# A nanobody at the helical surface of PqqD

A lysine projected from a helix of coenzyme PQQ synthesis protein D (PqqD), from Bacillota, offering both a positive charge and a long hydrocarbon stem. Near it lay a glutamate and a glutamine, and the site continued onto a pair of leucines close to the N-terminus. The binder was a 114-residue nanobody. All structures and outcomes described here were computed, and none was measured.

Target sequence: MNNLLDFIPVKNEKYTWVENENGLISIIIKRDGFVDKLMQKAFNTPKKTTVDLDEIGSLVWKNINGKNSIEKIGNILIEHLNDTDFIYERLAKYIQMLNNNDFITFKK

Starting nanobody: QVQLQESGGGLVQAGGSLRLSCAASGSTVSKYAMGWYRQAPGKQREFVAISFLLLDYVAGSVKGRFTISRDNAKNTVYLQMNSLEPEDTAVYYCNVFIGRADYWGQGTQVTVSA

Residues are numbered sequentially along each chain, without an antibody numbering scheme. Every mutation was made in the binder, and each variant was built from and compared with the running best, initially the starting nanobody.

In the starting model, binder residues Tyr37, Asn95 and Asp102 made polar contacts with target Lys93. The binder's CDR2 loop laid Phe52, Leu53, Leu54 and Leu55 against the target's N-terminal region.

## 1. Ile50 to Ser and Phe97 to Arg

Changing Ile50 in CDR2 to Ser and Phe97 in CDR3 to Arg left predicted affinity about the same, and the running best stayed. Both original residues had rested against target Lys93. In a different pose, Ser50 met target Leu4, while Arg97 touched target Asn3 and formed a salt bridge with Asp6. The new contacts may have offset those lost.

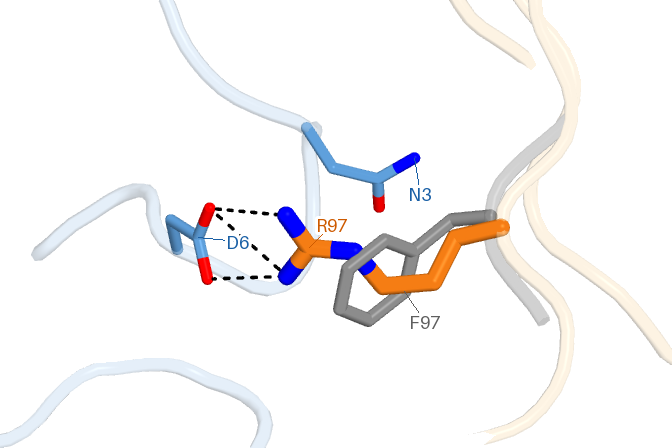
Phe97 to Arg near target Asn3 and Asp6, with the old binder laid onto the new pose, the old side chain gray, the new one orange and target residues blue. Throughout, dashed lines are the polar contacts of just the one model drawn; the text follows the consensus of the predictions, so the two can differ.

## 2. Ala33 to Ile

Ala33 to Ile, in CDR1, lowered predicted affinity. The larger side chain reached target Ala92, Lys93 and Gln96, and the backbone hydrogen bond to Gln96 survived. However, binder Tyr37 and Ile50 lost their contacts with target Lys93, and binder Phe52 left target Ala92. The added bulk may have displaced its neighbors in this setting.

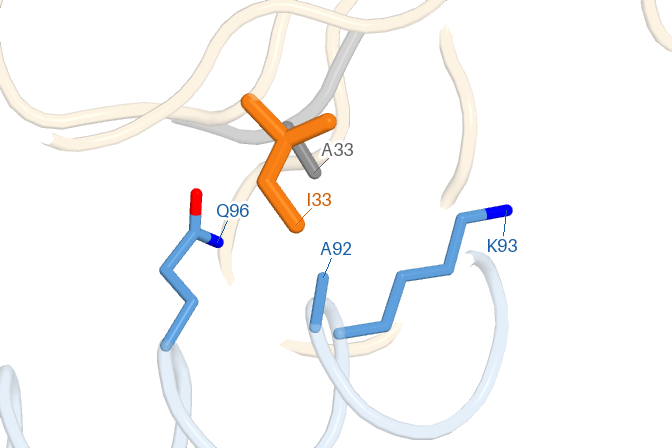
Ala33 to Ile beside target Ala92, Lys93 and Gln96.

## 3. Leu55 to Gly

With Leu55 in CDR2 changed to Gly, predicted affinity was far lower, and no reliable pose emerged. The leucine had lain against target Leu4 and Leu5. Glycine has no side chain to cover them, and the starting loop probably depended on that hydrophobic contact.

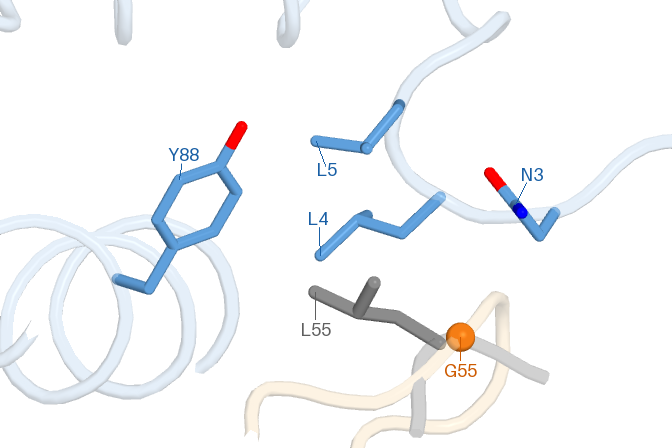
Leu55 to Gly, laid onto the earlier pose, with target Asn3, Leu4, Leu5 and Tyr88.

## 4. Leu54 to Gly and Leu55 to Tyr

The CDR2 pair Leu54 to Gly and Leu55 to Tyr gave much lower predicted affinity. The leucines had touched target Asn3, Leu4 and Leu5, but the variant could not be placed with confidence. One mutation removed a side chain and the other introduced a broad ring, and this comparison could not separate their effects.

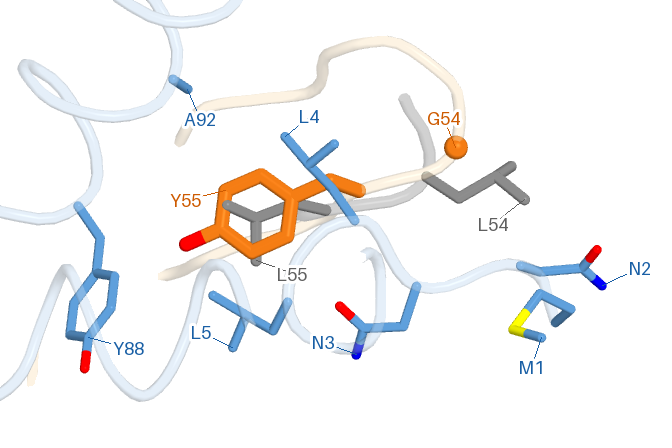
Leu54 to Gly and Leu55 to Tyr near target Met1 through Leu5, Tyr88 and Ala92.

## 5. Tyr32 to Phe and Leu55 to Ile

Combining Tyr32 to Phe in CDR1 with Leu55 to Ile also sent predicted affinity far lower, leaving the pose uncertain. Tyr32 had leaned on target Gln96, and Leu55 on target Leu4 and Leu5. Removing a hydroxyl and moving a branch closer to the backbone are modest changes, yet either could have disturbed the fit.

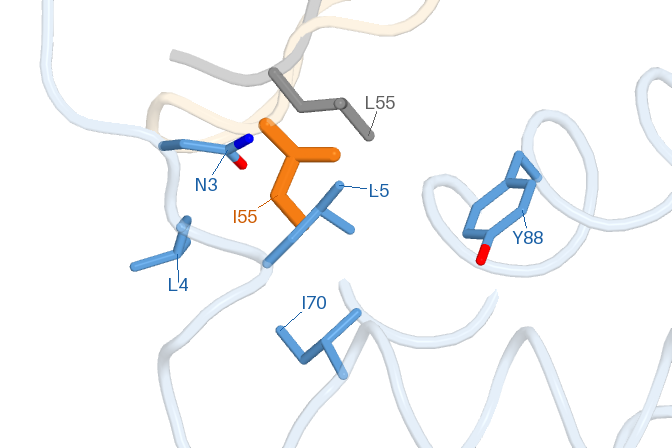
Leu55 to Ile among target Asn3, Leu4, Leu5, Ile70 and Tyr88.

## 6. Tyr57 to His

Tyr57 to His, in CDR2, lowered predicted affinity and yielded no dependable pose. The tyrosine had hydrogen-bonded to target Asp85 and rested against both it and Tyr88. Histidine, shorter and more polar, may have been unable to provide the same reach and aromatic surface.

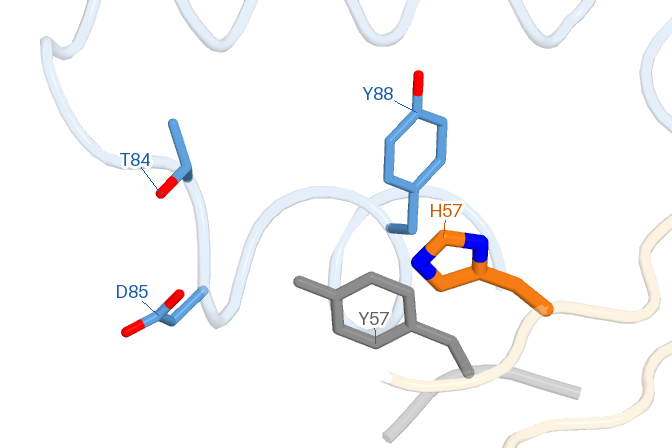
Tyr57 to His near target Thr84, Asp85 and Tyr88.

## 7. Asn95 to Tyr

After Asn95 in CDR3 became Tyr, predicted affinity was much lower and the binding arrangement unresolved. The small amide had formed a hydrogen bond with target Lys93. A bulky ring in its place plausibly crowded the polar groups gathered around that lysine.

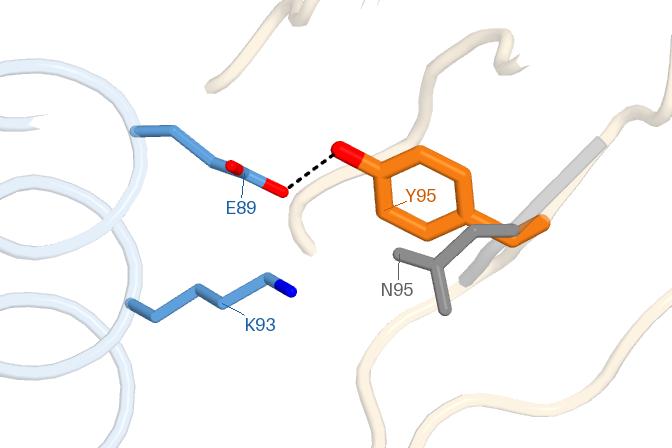
Asn95 to Tyr beside target Glu89 and Lys93.

## 8. Phe52 to Tyr

Phe52 to Tyr, in CDR2, raised predicted affinity, and the variant became the running best. The ring kept its contacts with target Leu4, Ala92 and Gln96 and now also reached Ile95. The hydroxyl formed no evident hydrogen bond in this model, so the gain may have come from a fuller fit against the helix.

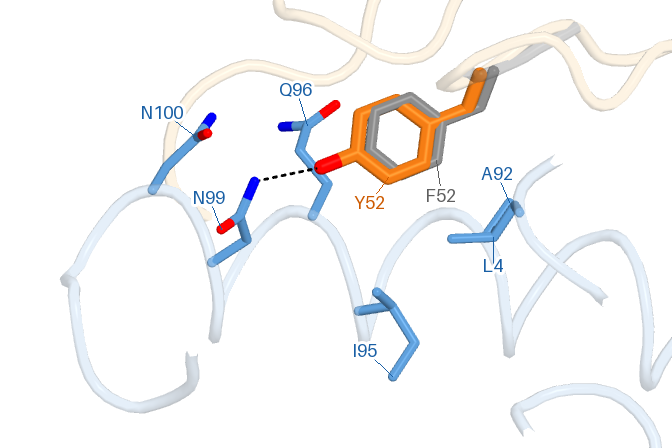
Phe52 to Tyr among target Leu4, Ala92, Ile95, Gln96, Asn99 and Asn100.

## 9. Tyr52 to Trp

Changing the new Tyr52 to Trp made predicted affinity far lower, with no trustworthy pose. Tyrosine had fitted among target Leu4, Ala92, Ile95 and Gln96. That space accepted a single ring, but the wider, fused rings of tryptophan were probably the wrong shape for it.

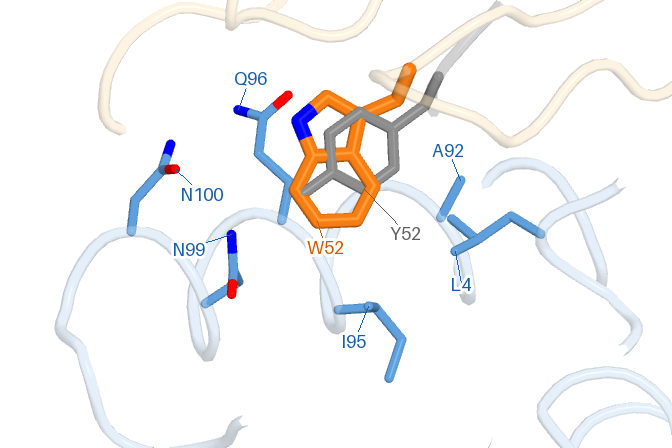
Tyr52 to Trp with target Leu4, Ala92, Ile95, Gln96, Asn99 and Asn100.

## 10. Leu54 to Gly

Leu54 to Gly, made alone, gave higher predicted affinity and joined Tyr52 in the running best. The leucine had lain against polar target Asn3, whereas glycine only grazed target Asn2, Asn3 and Leu4. Meanwhile, binder Leu55 gained contact with target Tyr88. Shedding a poorly matched side chain may have let the loop settle more favorably.

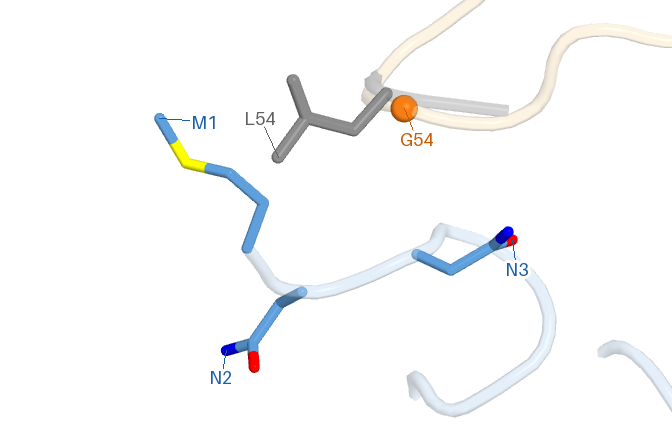
Leu54 to Gly near target Met1, Asn2 and Asn3.

## 11. Tyr52 to Phe and Arg100 to Phe

Returning Tyr52 to Phe while changing Arg100 in CDR3 to Phe produced much lower predicted affinity and an undefined pose. Tyr52 had sat against target Leu4 and the helix, while Arg100 had merely brushed target Val51. The reversal undid an earlier gain, but the loss of arginine's charge could also have mattered.

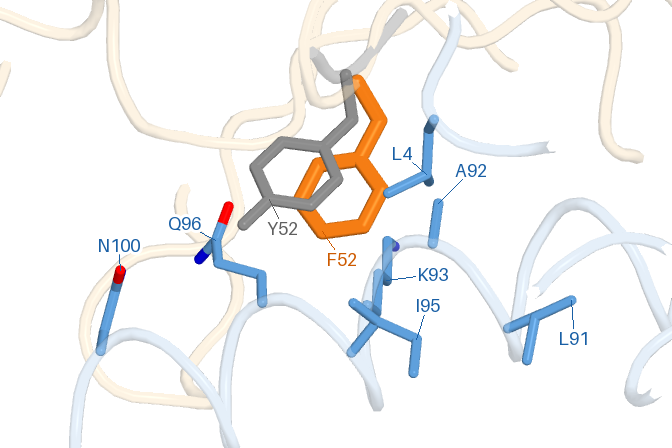
Tyr52 to Phe, laid onto the earlier pose, with target Leu4, Leu91, Ala92, Lys93, Ile95, Gln96 and Asn100.

## 12. Leu55 to Gln

Leu55 to Gln left predicted affinity far lower. Leucine had covered target Leu4, Leu5 and Tyr88. Glutamine instead met target Asn2, Asn3, Leu4 and Phe7, and hydrogen-bonded to the Asn3 backbone. Binder Tyr52 and Asp56 gained hydrogen bonds too, while binder Ile50 and Tyr52 left target Ala92. Burying a polar amide may have been costly, although the contacts did not explain so large a decline.

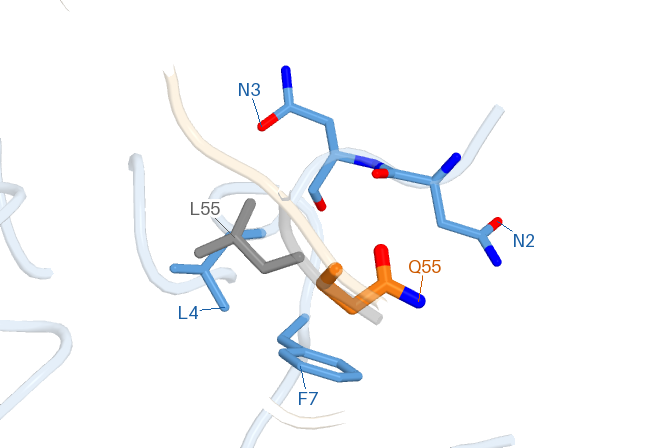
Leu55 to Gln near target Asn2, Asn3, Leu4 and Phe7, with the old binder laid onto the new pose.

## 13. Tyr52 to Phe and Phe97 to Asn

When Tyr52 to Phe was paired with Phe97 to Asn, predicted affinity was far lower and no pose was convincing. Phe97 had rested on target Lys93, with its backbone hydrogen-bonded to target Gln96. Asparagine offers little hydrophobic surface to a lysine stem, but its effect could not be separated from the loss of the Tyr52 hydroxyl.

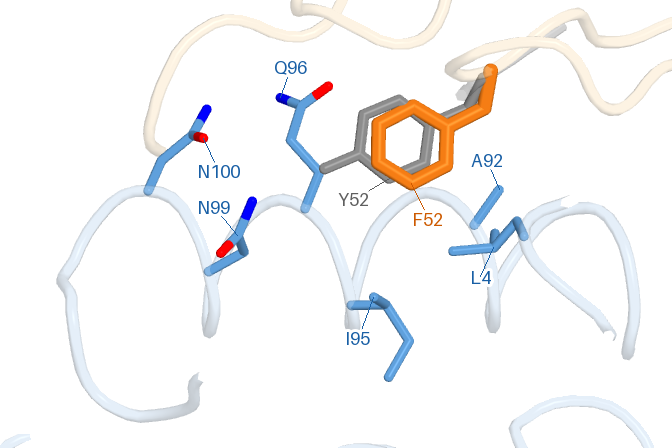
Tyr52 to Phe, laid onto the earlier pose, with target Leu4, Ala92, Ile95, Gln96, Asn99 and Asn100.

## 14. Leu55 to Gly

Leu55 to Gly, now in a loop carrying Tyr52 and Gly54, left predicted affinity essentially unchanged and was not retained. The pose shifted, and glycine only skimmed target Asn2, Leu4 and Phe7. Binder Tyr52 gained a hydrogen bond to target Asn99, binder Leu53 reached target Phe106, and binder Asp56 met target Met1. Unlike the starting loop, this one could apparently compensate for the missing leucine.

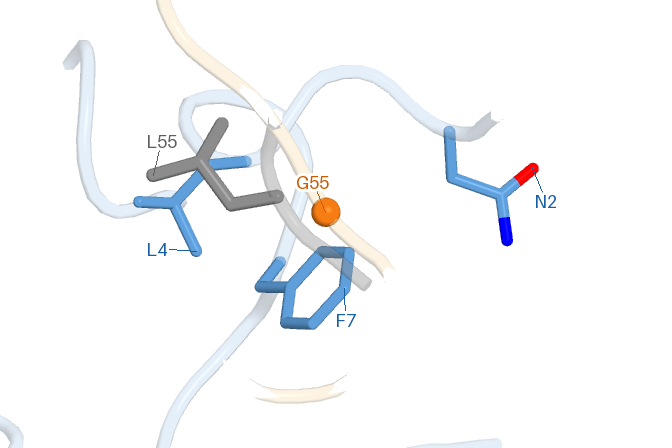
Leu55 to Gly near target Asn2, Leu4 and Phe7, with the old binder laid onto the new pose.

## 15. Asp102 to Asn

Asp102 to Asn, in CDR3, resulted in much lower predicted affinity, and the complex could not be modelled reliably. The aspartate had formed a salt bridge with target Lys93. Because asparagine is similar in size but neutral, the result pointed to the negative charge as the important feature.

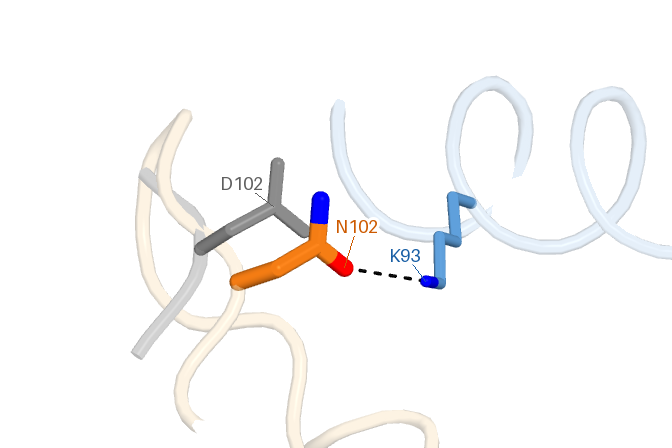
Asp102 to Asn opposite target Lys93.

## 16. Ala33 to Ile

Ala33 to Ile, tried on the running best with Tyr52 and Gly54, again lowered predicted affinity. Isoleucine touched target Ala92, Lys93 and Gln96 and kept the backbone hydrogen bond. As the pose shifted, binder Tyr52 bonded to target Asn99, but binder Ile50 lost target Ala92 and Lys93. The shift may have fitted poorly with the rest of CDR2.

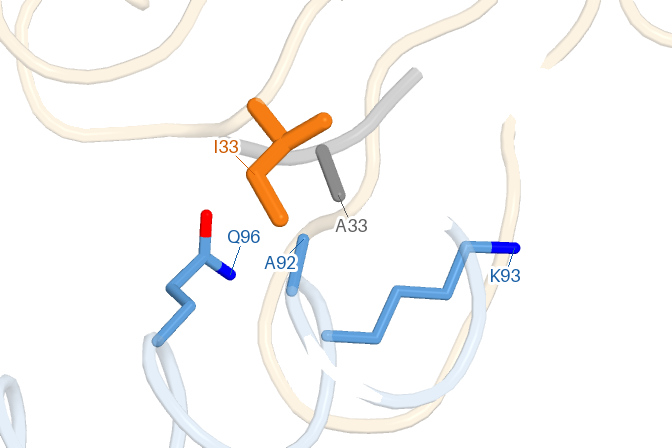
Ala33 to Ile with target Ala92, Lys93 and Gln96.

## 17. Ala33 to Ile and Leu55 to Gly

Together, Ala33 to Ile and Leu55 to Gly gave higher predicted affinity and a new running best. Ile33 lay against target Ala92, Lys93 and Gln96, while Gly55 made only glancing contact. In the shifted pose, binder Tyr52 hydrogen-bonded to target Asn99, binder Leu53 met target Phe106, and binder Asp56 bonded backbone to backbone with target Asn2. Binder Tyr37 lost its bond to target Lys93.

Neither mutation had helped alone on the same background. Removing Leu55 may have freed CDR2 to adopt a position that suited the larger Ile33.

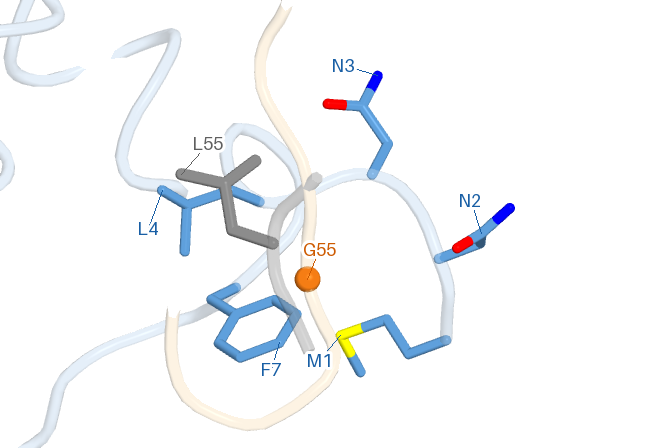
Leu55 to Gly near target Met1, Asn2, Asn3, Leu4 and Phe7, with the old binder laid onto the new pose.

## 18. Asp56 to Thr

With Asp56 in CDR2 changed to Thr, predicted affinity held about level, and the running best stayed. Threonine preserved the backbone hydrogen bonds with target Asn2 and Leu4 and added contact with target Met1. Since those bonds used main-chain atoms, the side chain probably mattered little.

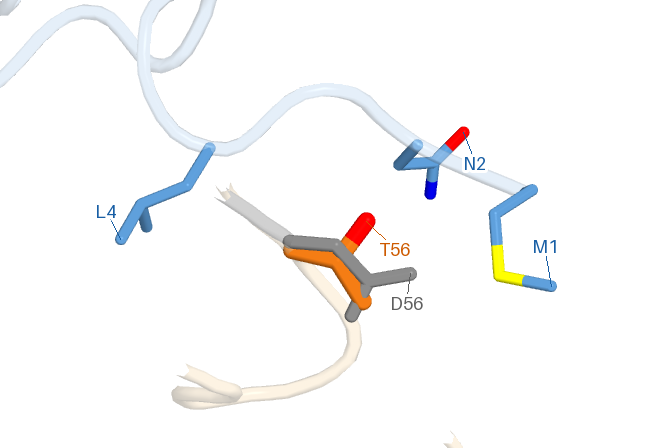
Asp56 to Thr beside target Met1, Asn2 and Leu4.

## What the predictions favored

The best design overall was variant 17, carrying Ala33 to Ile, Phe52 to Tyr, Leu54 to Gly and Leu55 to Gly. Its predicted affinity was far higher than that of the starting nanobody, and its interface was modelled with confidence.

Final nanobody: QVQLQESGGGLVQAGGSLRLSCAASGSTVSKYIMGWYRQAPGKQREFVAISYLGGDYVAGSVKGRFTISRDNAKNTVYLQMNSLEPEDTAVYYCNVFIGRADYWGQGTQVTVSA

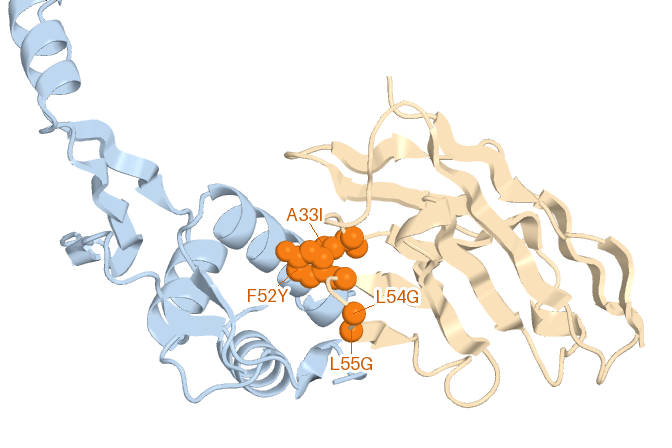
The final complex, with the target pale blue, the binder pale orange and side chains that differ from the start shown as orange spheres.

Along the target's helix, the predictions favored a negative charge at binder position 102, opposite target Lys93, and a compact residue at 95. Binder Phe97 and Ile33 supplied hydrophobic surface to that lysine and backbone hydrogen bonds to target Gln96. Binder Tyr32 also rested on Gln96, while framework Tyr37 and Phe47 met target Glu89.

Toward the target's N-terminus, the favored binder had tyrosine at 52, between target Leu4 and Gln96 and bonded to Asn99, and tyrosine at 57, against target Leu4, Leu5 and Tyr88. Binder Ile50 and Leu53 added hydrophobic contact with target Leu4 and Phe106, respectively. Glycines at binder 54 and 55 appeared to let the backbone at 56 pair with the target's, with either Asp or Thr there.

The predictions disfavored Trp at binder position 52, Gln at 55, His at 57, Tyr at 95 and neutral Asn at 102. They favored Ile33 and Gly55 only as a pair, in a loop that already carried Tyr52 and Gly54.